# A nanobody against an actinomycete uridine kinase

Target, uridine kinase from Actinomycetes: MPTSTYDDLLARVRALVTDLARPPVVAIAGHGGAGKSTLALRLAADLGVTEDQVVGTDGLYARTDTERAAMWDLHDWPALVDLLTRVRAEPTPERLAYRYRWYDGSEGDVDEPMPPVVVVEGIRVVRPELMHLVDLAVWIDLDPVAAAVRAKARNLAQGDSEDELALWDTKWVPEGIEYQRLVRPEELADVVVRSEG

Starting nanobody (VHH): QVQLVETGGGLVQAGGSLRLSCVASGGIQRLSEMGWFRQAPGKERDFVAGIPILYGTRYYQDSVKGRFTISRDNAKNTVYLQMNSLKPEDTAVYYCKAVRSPPDYGVPLSEVWGRGTLVTVSS

Predicted starting complex, target first:
């Protein structure tokens, strides 16, 4: 499995910025605990994208009850499709604007200047339904069990309860395994990077 | 156990400004997001503004966009609400809310509210 360095990833994105008449769309996926937010923020900083301008699926929860939702329905994928369709429009919109929705139903407007690169990150943003809207798909290569060990170690140090930690083993790791089996995100991605922690 | 203490409320004339502060005792690094809500007399508690702790993404209720700014200082475990161009309709008790949720999965692990601070905007 070939992996790229961060510097190779950054060079790929910069080439897209040069080659496209619009902001490139870069999608970053990986299992929970793999370092998606860290990579997205690092890439954003090197590209002149503010943290306010990074799109995360943690701000795009579905409007329906997610308690028993399948791993595909937790996030509002139609809203993300709509957003990515709009940022790719001609002429390029001046504003990066979308409805932020927290899991408890709290929602409000994000309205930022259009960044030079649209970075979107989430556990399942590398998926067949989105690839026609993404100029560069990035997969962070850390298996769901290893990612969960890292996440649980951090969460235990932060005082998470036994019940909270159990969700990793009973729900989230199994969902991650199934996603990787069905989607093969490492094969859909244009770039695979190692998780650096 | 996280506790939230709001300060900065008061009486102000329309067109004026106030800055609210919310200090999260017990540490902000255990939190995923903080935000502000408000409750006017006889109304339900409404969302005002929110900010993730690890991201800078700011989001706002439409009626305050352009007038209010949420910000955070993680070193001080504090979230601020700068309220400019205040209107009588902004009169409410303002509550700070803090949430811990695992990234990516949207299941609240804990949720806490402050006791509120009164903002009165006179005409």
């Amino acid at each position: 499995m070939p992996t790229s360095t961060y510097d190779d990833l950054l060079a790929r994105v910069r080439a897209l910025v040069t080659d496209l008449a619009r902001p490139p769309v870069v999608a970053i996926a990986g299992h929970g605990g793999a370092g998606k937010s860290t990579l997205a923020l690092r890439l954003a900083a090197d590209l002149g994208v503010t943290e306010d301008q990074v799109v995360g699926t943690d701000g795009l929860y579905a409007r329906t009850d997610t308690e028993r939702a399948a791993m595909w329905d937790l996030h509002d994928w139609p809203a993300l499709v709509d957003l990515l369709t709009r940022v790719r429009a001609e002429p390029t919109p001046e504003r990066l604007a979308y409805r932020y929705r927290w899991y408890d139903g709290s929602e409000g407007d994000v309205d930022e200047p259009m960044p030079p690169v649209v970075v979107v990150e989430g556990i399942r943003v590398v998926r067949p339904e989105l690839m026609h809207l993404v100029d560069l798909a990035v997969w962070i290569d850390l298996d769901p069990v290893a990612a969960a060990v890292r996440a649980k170690a951090r969460n235990l140090a932060q005082g998470d309860s036994e019940d909270e930690l159990a969700l990793w083993d009973t729900k989230w790791v199994p969902e991650g395994i199934e996603y990787q089996r069905l989607v093969r995100p490492e094969e859909l991605a244009d770039v695979v990077v190692r998780s650096e922690g | 156990q996280v506790q939230l203490v709001e300060t900065g409320g008061g009486l102000v004339q329309a067109g004026g400004s106030l800055r609210l502060s919310c200090v999260a005792s017990g540490g902000i690094q255990r939190l995923s997001e903080m935000g502000w809500f408000r409750q006017a007399p006889g109304k339900e508690r409404d969302f005002v503004a929110g900010i993730p702790i690890l991201y800078g993404t700011r989001y706002y209720q439409d009626s305050v966009k352009g007038r209010f700014t949420i910000s955070r200082d993680n070193a001080k475990n504090t979230v601020y609400l700068q309220m400019n161009s205040l209107k009588p309709e902004d009169t409410a008790v303002y509550y700070c809310k803090a949430v811990r949720s695992p990234p990516d999965y949207g299941v609240p692990l804990s949720e806490v509210w402050g006791r509120g601070t009164l903002v009165t905007v006179s005409s």

Numbering runs sequentially along each chain, with no antibody scheme. At the start, the binder's CDR3 reaches into a pocket lined by the target's Gly32, Asp58, Ile123, Trp168 and Trp172. CDR2 and the nearby framework lie along the target's strands from Tyr100 to Asp111, beside the acidic Glu51 and Asp52, while CDR1 meets its Trp102 and Gln158. Every structure and outcome here is computed, and none comes from a lab measurement.

## Around the target's Asp58 and Trp172

D104V is predicted to weaken affinity sharply relative to the starting design. The binder's Asp104, in CDR3, forms a salt bridge with target Lys36, packs against Ile123 and hydrogen-bonds through its backbone to Asp58. Sitting near the target's Asp58 and Glu121 makes its charge look like a liability, yet with valine the complex cannot be modelled reliably. The pocket probably needs a polar group here, and the aspartate stays.

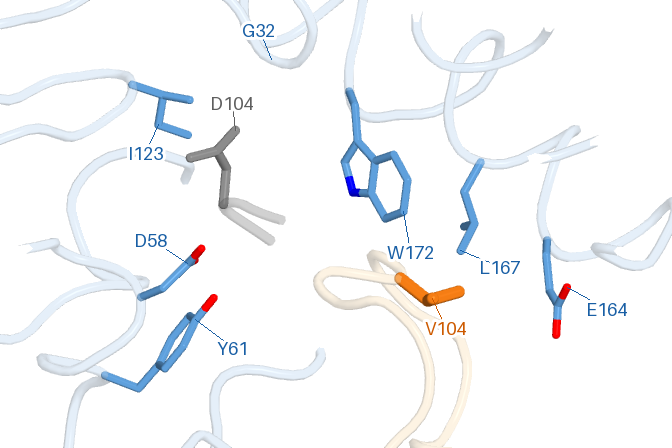
D104V laid onto the earlier design's pose, with the old side chain gray, the new one orange and target residues, including Asp58, Tyr61 and Ile123, blue. Throughout, dashed lines are the polar contacts of just the one model drawn; only those that persist from model to model count as bonds in the text.

After P52K, the binder shows a large predicted gain in affinity. Pro52 in CDR2 only grazes target Tyr100, whereas lysine reaches target Asp58 and forms a salt bridge. Binder Glu33 also picks up Tyr100, and binder Tyr55 gains a backbone hydrogen bond with target Asp52. A long, positive side chain plausibly suits this acidic spot, and this variant becomes the working design.

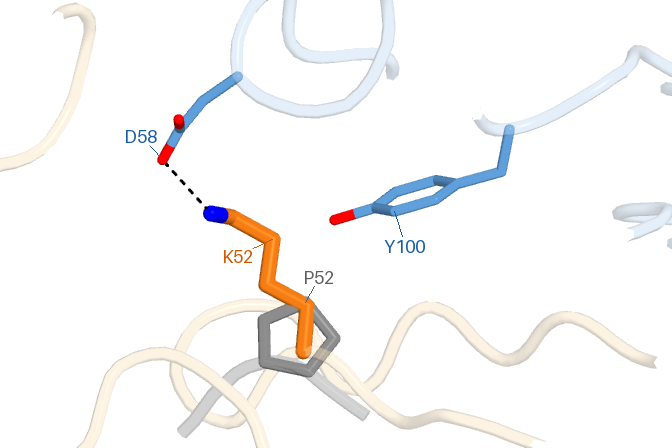
P52K with target Asp58 and Tyr100.

P102S is an affinity-neutral change in the model. The CDR3 proline rests against target Trp172, which serine hardly reaches, while binder Lys52 adds a hydrogen bond to the backbone of target Asp58. The proline's packing seems dispensable, but the working design is unchanged.

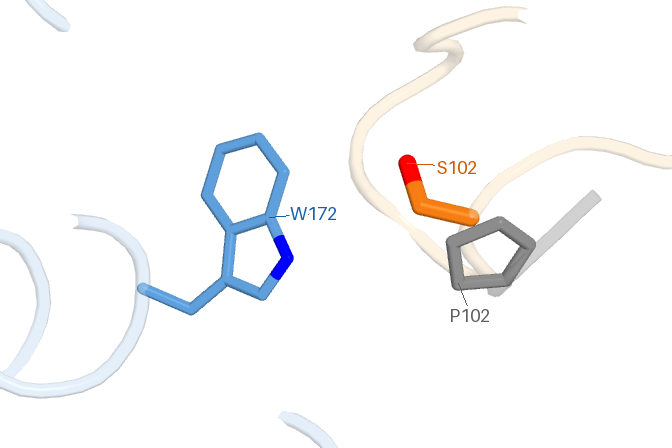
P102S with target Trp172.

## The acidic rim and the aromatic ridge

G56L leaves predicted affinity about where it is. The CDR2 glycine makes only glancing contact with target Asp52. Leucine leans on target Glu51, and binder Leu54 settles against Ser37, but the salt bridge from binder Arg72 to Glu51 disappears. These effects may cancel, and the glycine remains.

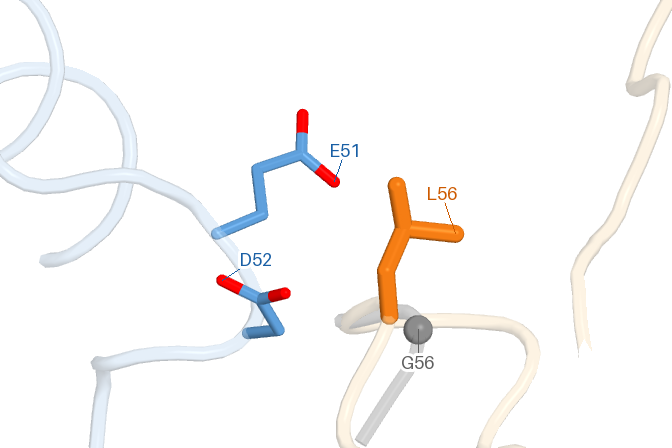
G56L with target Glu51 and Asp52.

With R58K, the binder is expected to match the working design. Arginine and lysine at this CDR2 position both form salt bridges with target Asp52 and Glu112, which suggests that the charge matters more than the group carrying it. Arg58 is retained.

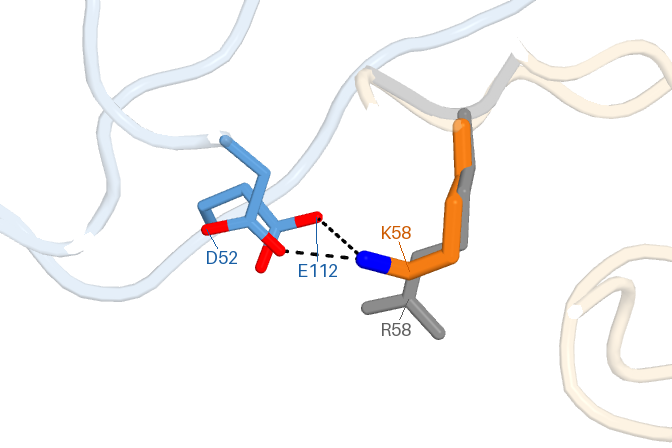
R58K with target Asp52 and Glu112.

V99I also comes out neutral for computed affinity. Val99 in CDR3 packs against target Tyr103, and the longer isoleucine reaches Trp102 as well. The extra hydrophobic contact brings no evident benefit, so it is not carried forward.

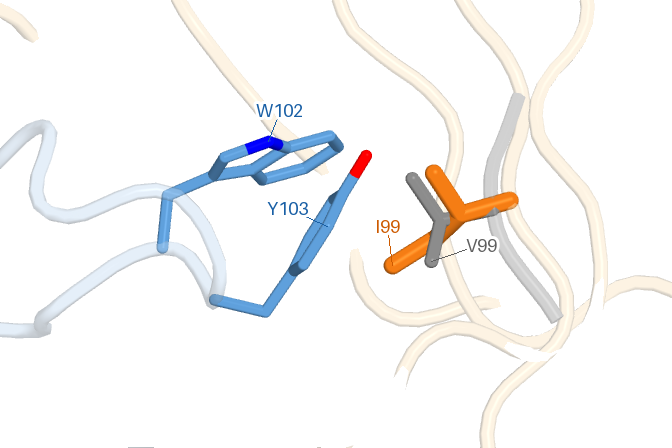
V99I with target Trp102 and Tyr103.

## The CDR3 pocket and the target's strands

Y105F weakens predicted affinity. Tyr105 in CDR3 nestles among the target's Gly32, Ile123, Trp168 and Trp172. Phenylalanine keeps the hydrophobic partners but loses Gly32, and binder Val107 slips off Trp172. The hydroxyl presumably helps seat the ring against the Gly32 loop, so tyrosine stays.

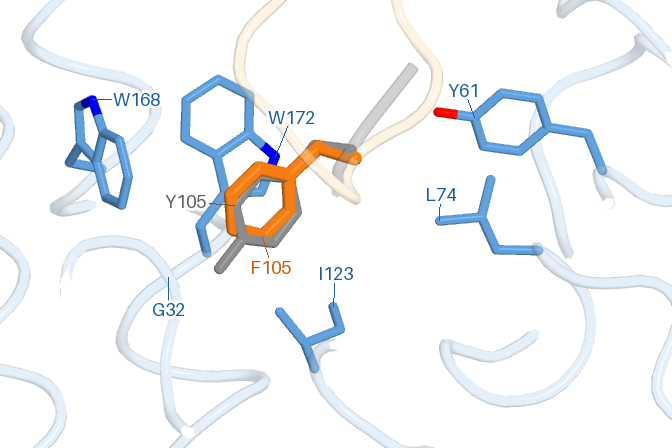
Y105F with target Gly32, Ile123, Trp168 and Trp172.

After R100H, modelled affinity is on a par with the working design. The salt bridge from this CDR3 arginine to target Asp160 becomes a hydrogen bond. Elsewhere, binder Pro102 gains contact with target Glu164 and binder Thr57 loses Val110. A full charge does not appear essential here, but Arg100 is kept.

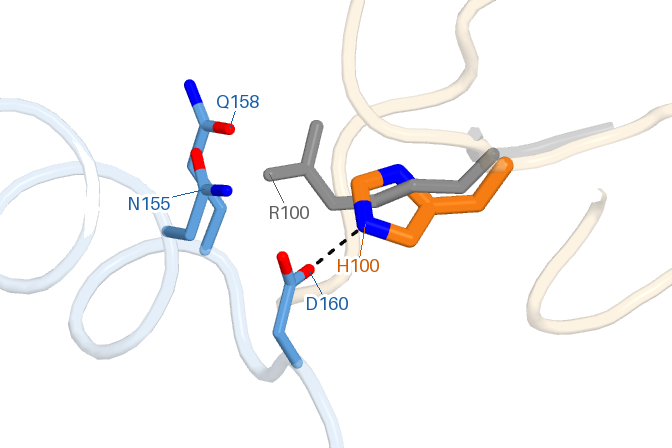
R100H with target Asn155, Gln158 and Asp160.

T57S is a strongly affinity-reducing change in the prediction. The binder's Thr57, in CDR2, packs against target Tyr100 and Val110. Serine loses both and merely brushes the target's Glu51, Asp52 and Val54. Only a methyl group is removed, but it likely holds this part of the loop against the strands. The threonine stays.

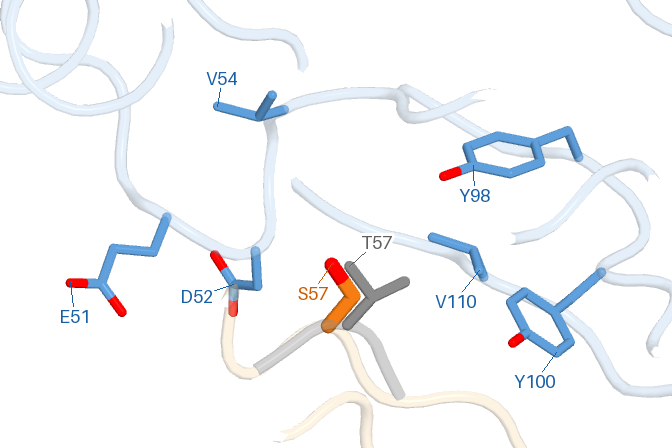
T57S with target Glu51, Asp52, Val54, Tyr100 and Val110.

## Around the target's Trp102

S32D+G56S+P102S+V107G improves predicted affinity and becomes the working design. In CDR1, Asp32 lies against target Trp102, where serine had no consistent partner. In CDR2, Ser56 hydrogen-bonds to target Glu51, which binder Arg72 releases. In CDR3, Ser102 keeps the contact with target Trp172, while Gly107 largely gives up the valine's packing there.

Binder Arg30 also gains a salt bridge with target Asp160. Binder Glu33 trades target Tyr100 for a hydrogen bond to Trp102 and ends up near the target's Asp104. P102S was neutral alone, and the other substitutions are not tested separately, so the gain belongs to the set.

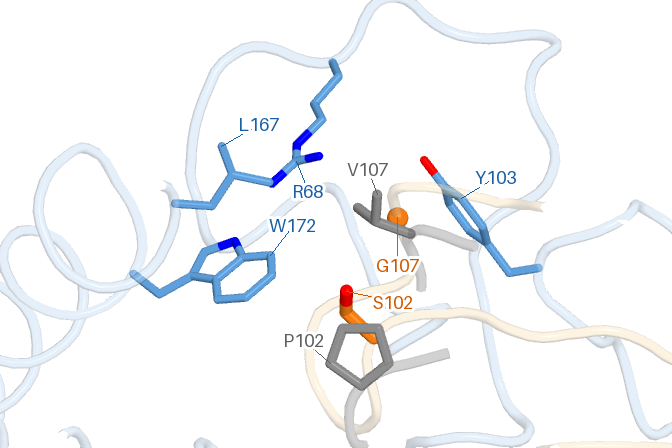
V107G and P102S with target Arg68, Tyr103, Leu167 and Trp172.

With Y59A, the binder is predicted to lose affinity against the new working design. This CDR2 tyrosine spreads across the target's Tyr100, Ser106, Glu107 and Gly108, and alanine keeps only Tyr100 and Gly108. The binder's Asp32, Glu33 and Lys52 also lose contacts with target Trp102, although binder Phe47 moves onto it. The broad ring probably steadies this whole face, and it is retained.

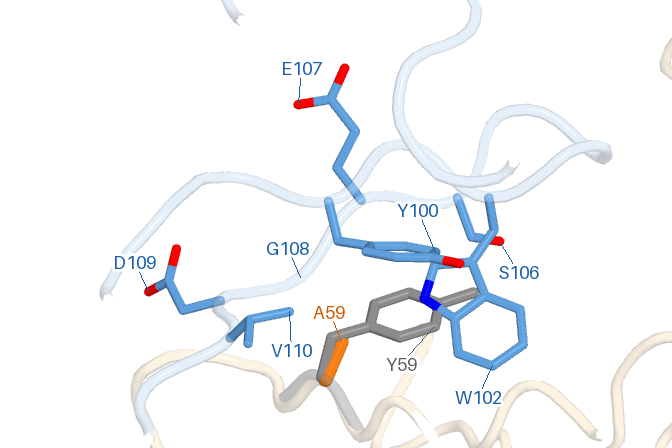
Y59A with target Tyr100, Trp102, Ser106, Glu107 and Gly108.

R58K, repeated in this background, is again neutral in the model. The salt bridges to target Asp52 and Glu112 survive, while binder Asp32 loses its packing with target Trp102 and binder Tyr55 with Glu121. Either basic residue seems adequate, and arginine remains.

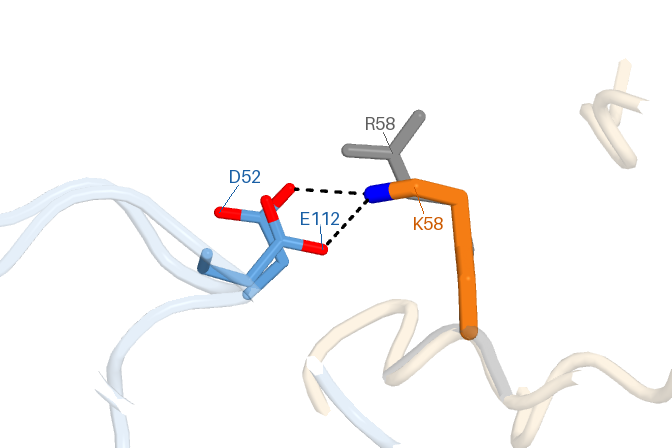
R58K with target Asp52 and Glu112.

K52R leaves expected affinity essentially unchanged. Like lysine, arginine packs against target Asp58 and Trp102 and makes the Asp58 salt bridge, though it lacks the hydrogen bond to that residue's backbone. This supports the idea that reach and positive charge are what position 52 needs. The working design keeps lysine.

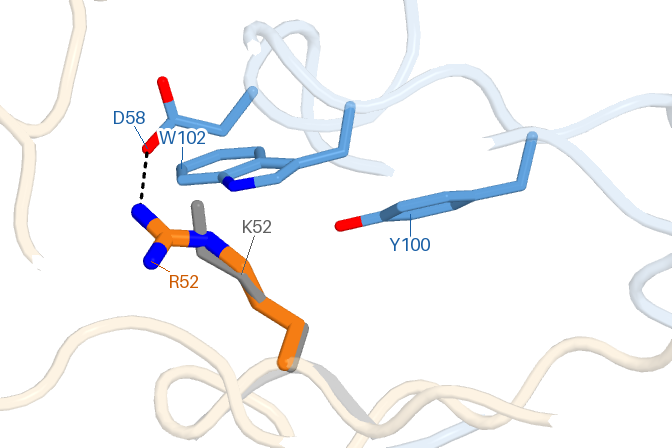
K52R with target Asp58, Tyr100 and Trp102.

## The edges of CDR3 and CDR1

After P103R, predicted affinity is level with the working design. The CDR3 proline scarcely contacts target Asp58, and arginine ends up near another positive charge, target Arg154. Binder Gly106 gains a backbone hydrogen bond with target Asp65, while binder Pro108 and Leu109 lose packing. The reshuffle yields no net advantage, so proline stays.

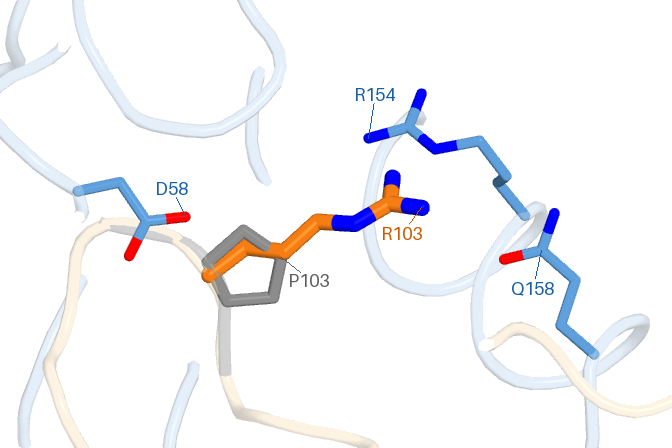
P103R with target Asp58, Arg154 and Gln158.

G107T makes little difference to computed affinity. Where the CDR3 glycine only skims target Tyr103 and Trp172, threonine packs against Trp172 and hydrogen-bonds to target Asp65. However, binder Tyr105 loses a hydrogen bond to the backbone of target Gly32, which may offset the additions. Glycine is kept.

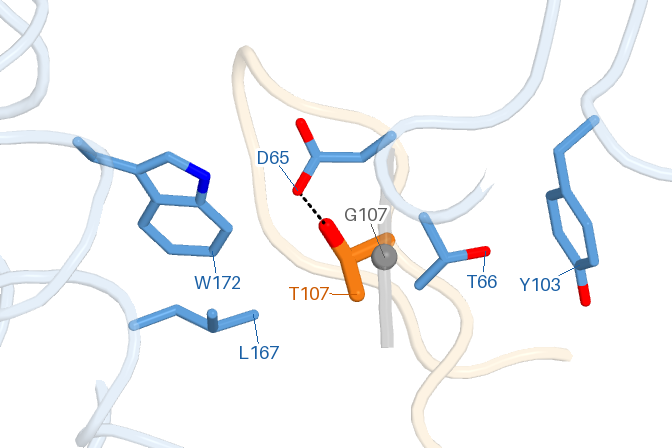
G107T with target Asp65, Tyr103 and Trp172.

E33G is predicted to improve affinity, and it is carried forward. Glu33 in CDR1 packs against target Trp102 and hydrogen-bonds to it, but sits near the target's negative Asp104. Glycine gives up nearly all that contact along with the repulsion. Binder Tyr59 now hydrogen-bonds to target Ser106 and lets go of Glu107, and the binder's own Asp104 exchanges its Lys36 salt bridge for a hydrogen bond with target Thr57. Charge relief may contribute, but that repulsion also vanished with G107T for no gain, so extra room or loop flexibility could matter too.

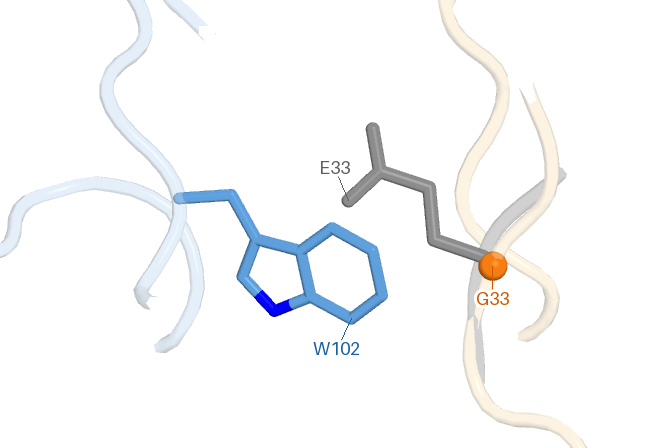
E33G with target Trp102.

## The whole interface

The best design overall carries S32D+E33G+P52K+G56S+P102S+V107G. Its interface is modelled with confidence, and its predicted affinity is far better than that of the starting nanobody.

Final nanobody: QVQLVETGGGLVQAGGSLRLSCVASGGIQRLDGMGWFRQAPGKERDFVAGIKILYSTRYYQDSVKGRFTISRDNAKNTVYLQMNSLKPEDTAVYYCKAVRSSPDYGGPLSEVWGRGTLVTVSS

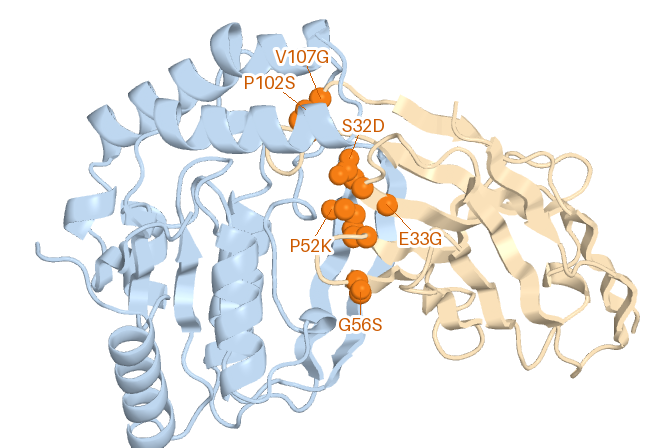
The final complex, with the target pale blue, the binder pale orange and side chains that differ from the start as orange spheres.

The predictions favor a binder that grips both the pocket and the neighboring strands. In CDR3, that means Asp104 among the pocket's polar groups and Tyr105, hydroxyl included, between the target's Gly32 and its Trp168 and Trp172. In CDR2, it means Thr57 with its methyl group and the broad ring of Tyr59, both against target Tyr100.

They also favor lysine or arginine at binder position 52, facing target Asp58, and accept either at position 58, facing target Asp52 and Glu112. Glycine does better than glutamate at binder position 33, beside target Trp102. Binder positions 56, 99, 100, 102, 103 and 107 tolerate the substitutions tried, but added contacts there do not by themselves raise predicted affinity.

The changes to avoid are a hydrophobic replacement such as valine for the binder's Asp104, and any trimming of its Thr57, Tyr59 or Tyr105, even by a single methyl or hydroxyl group.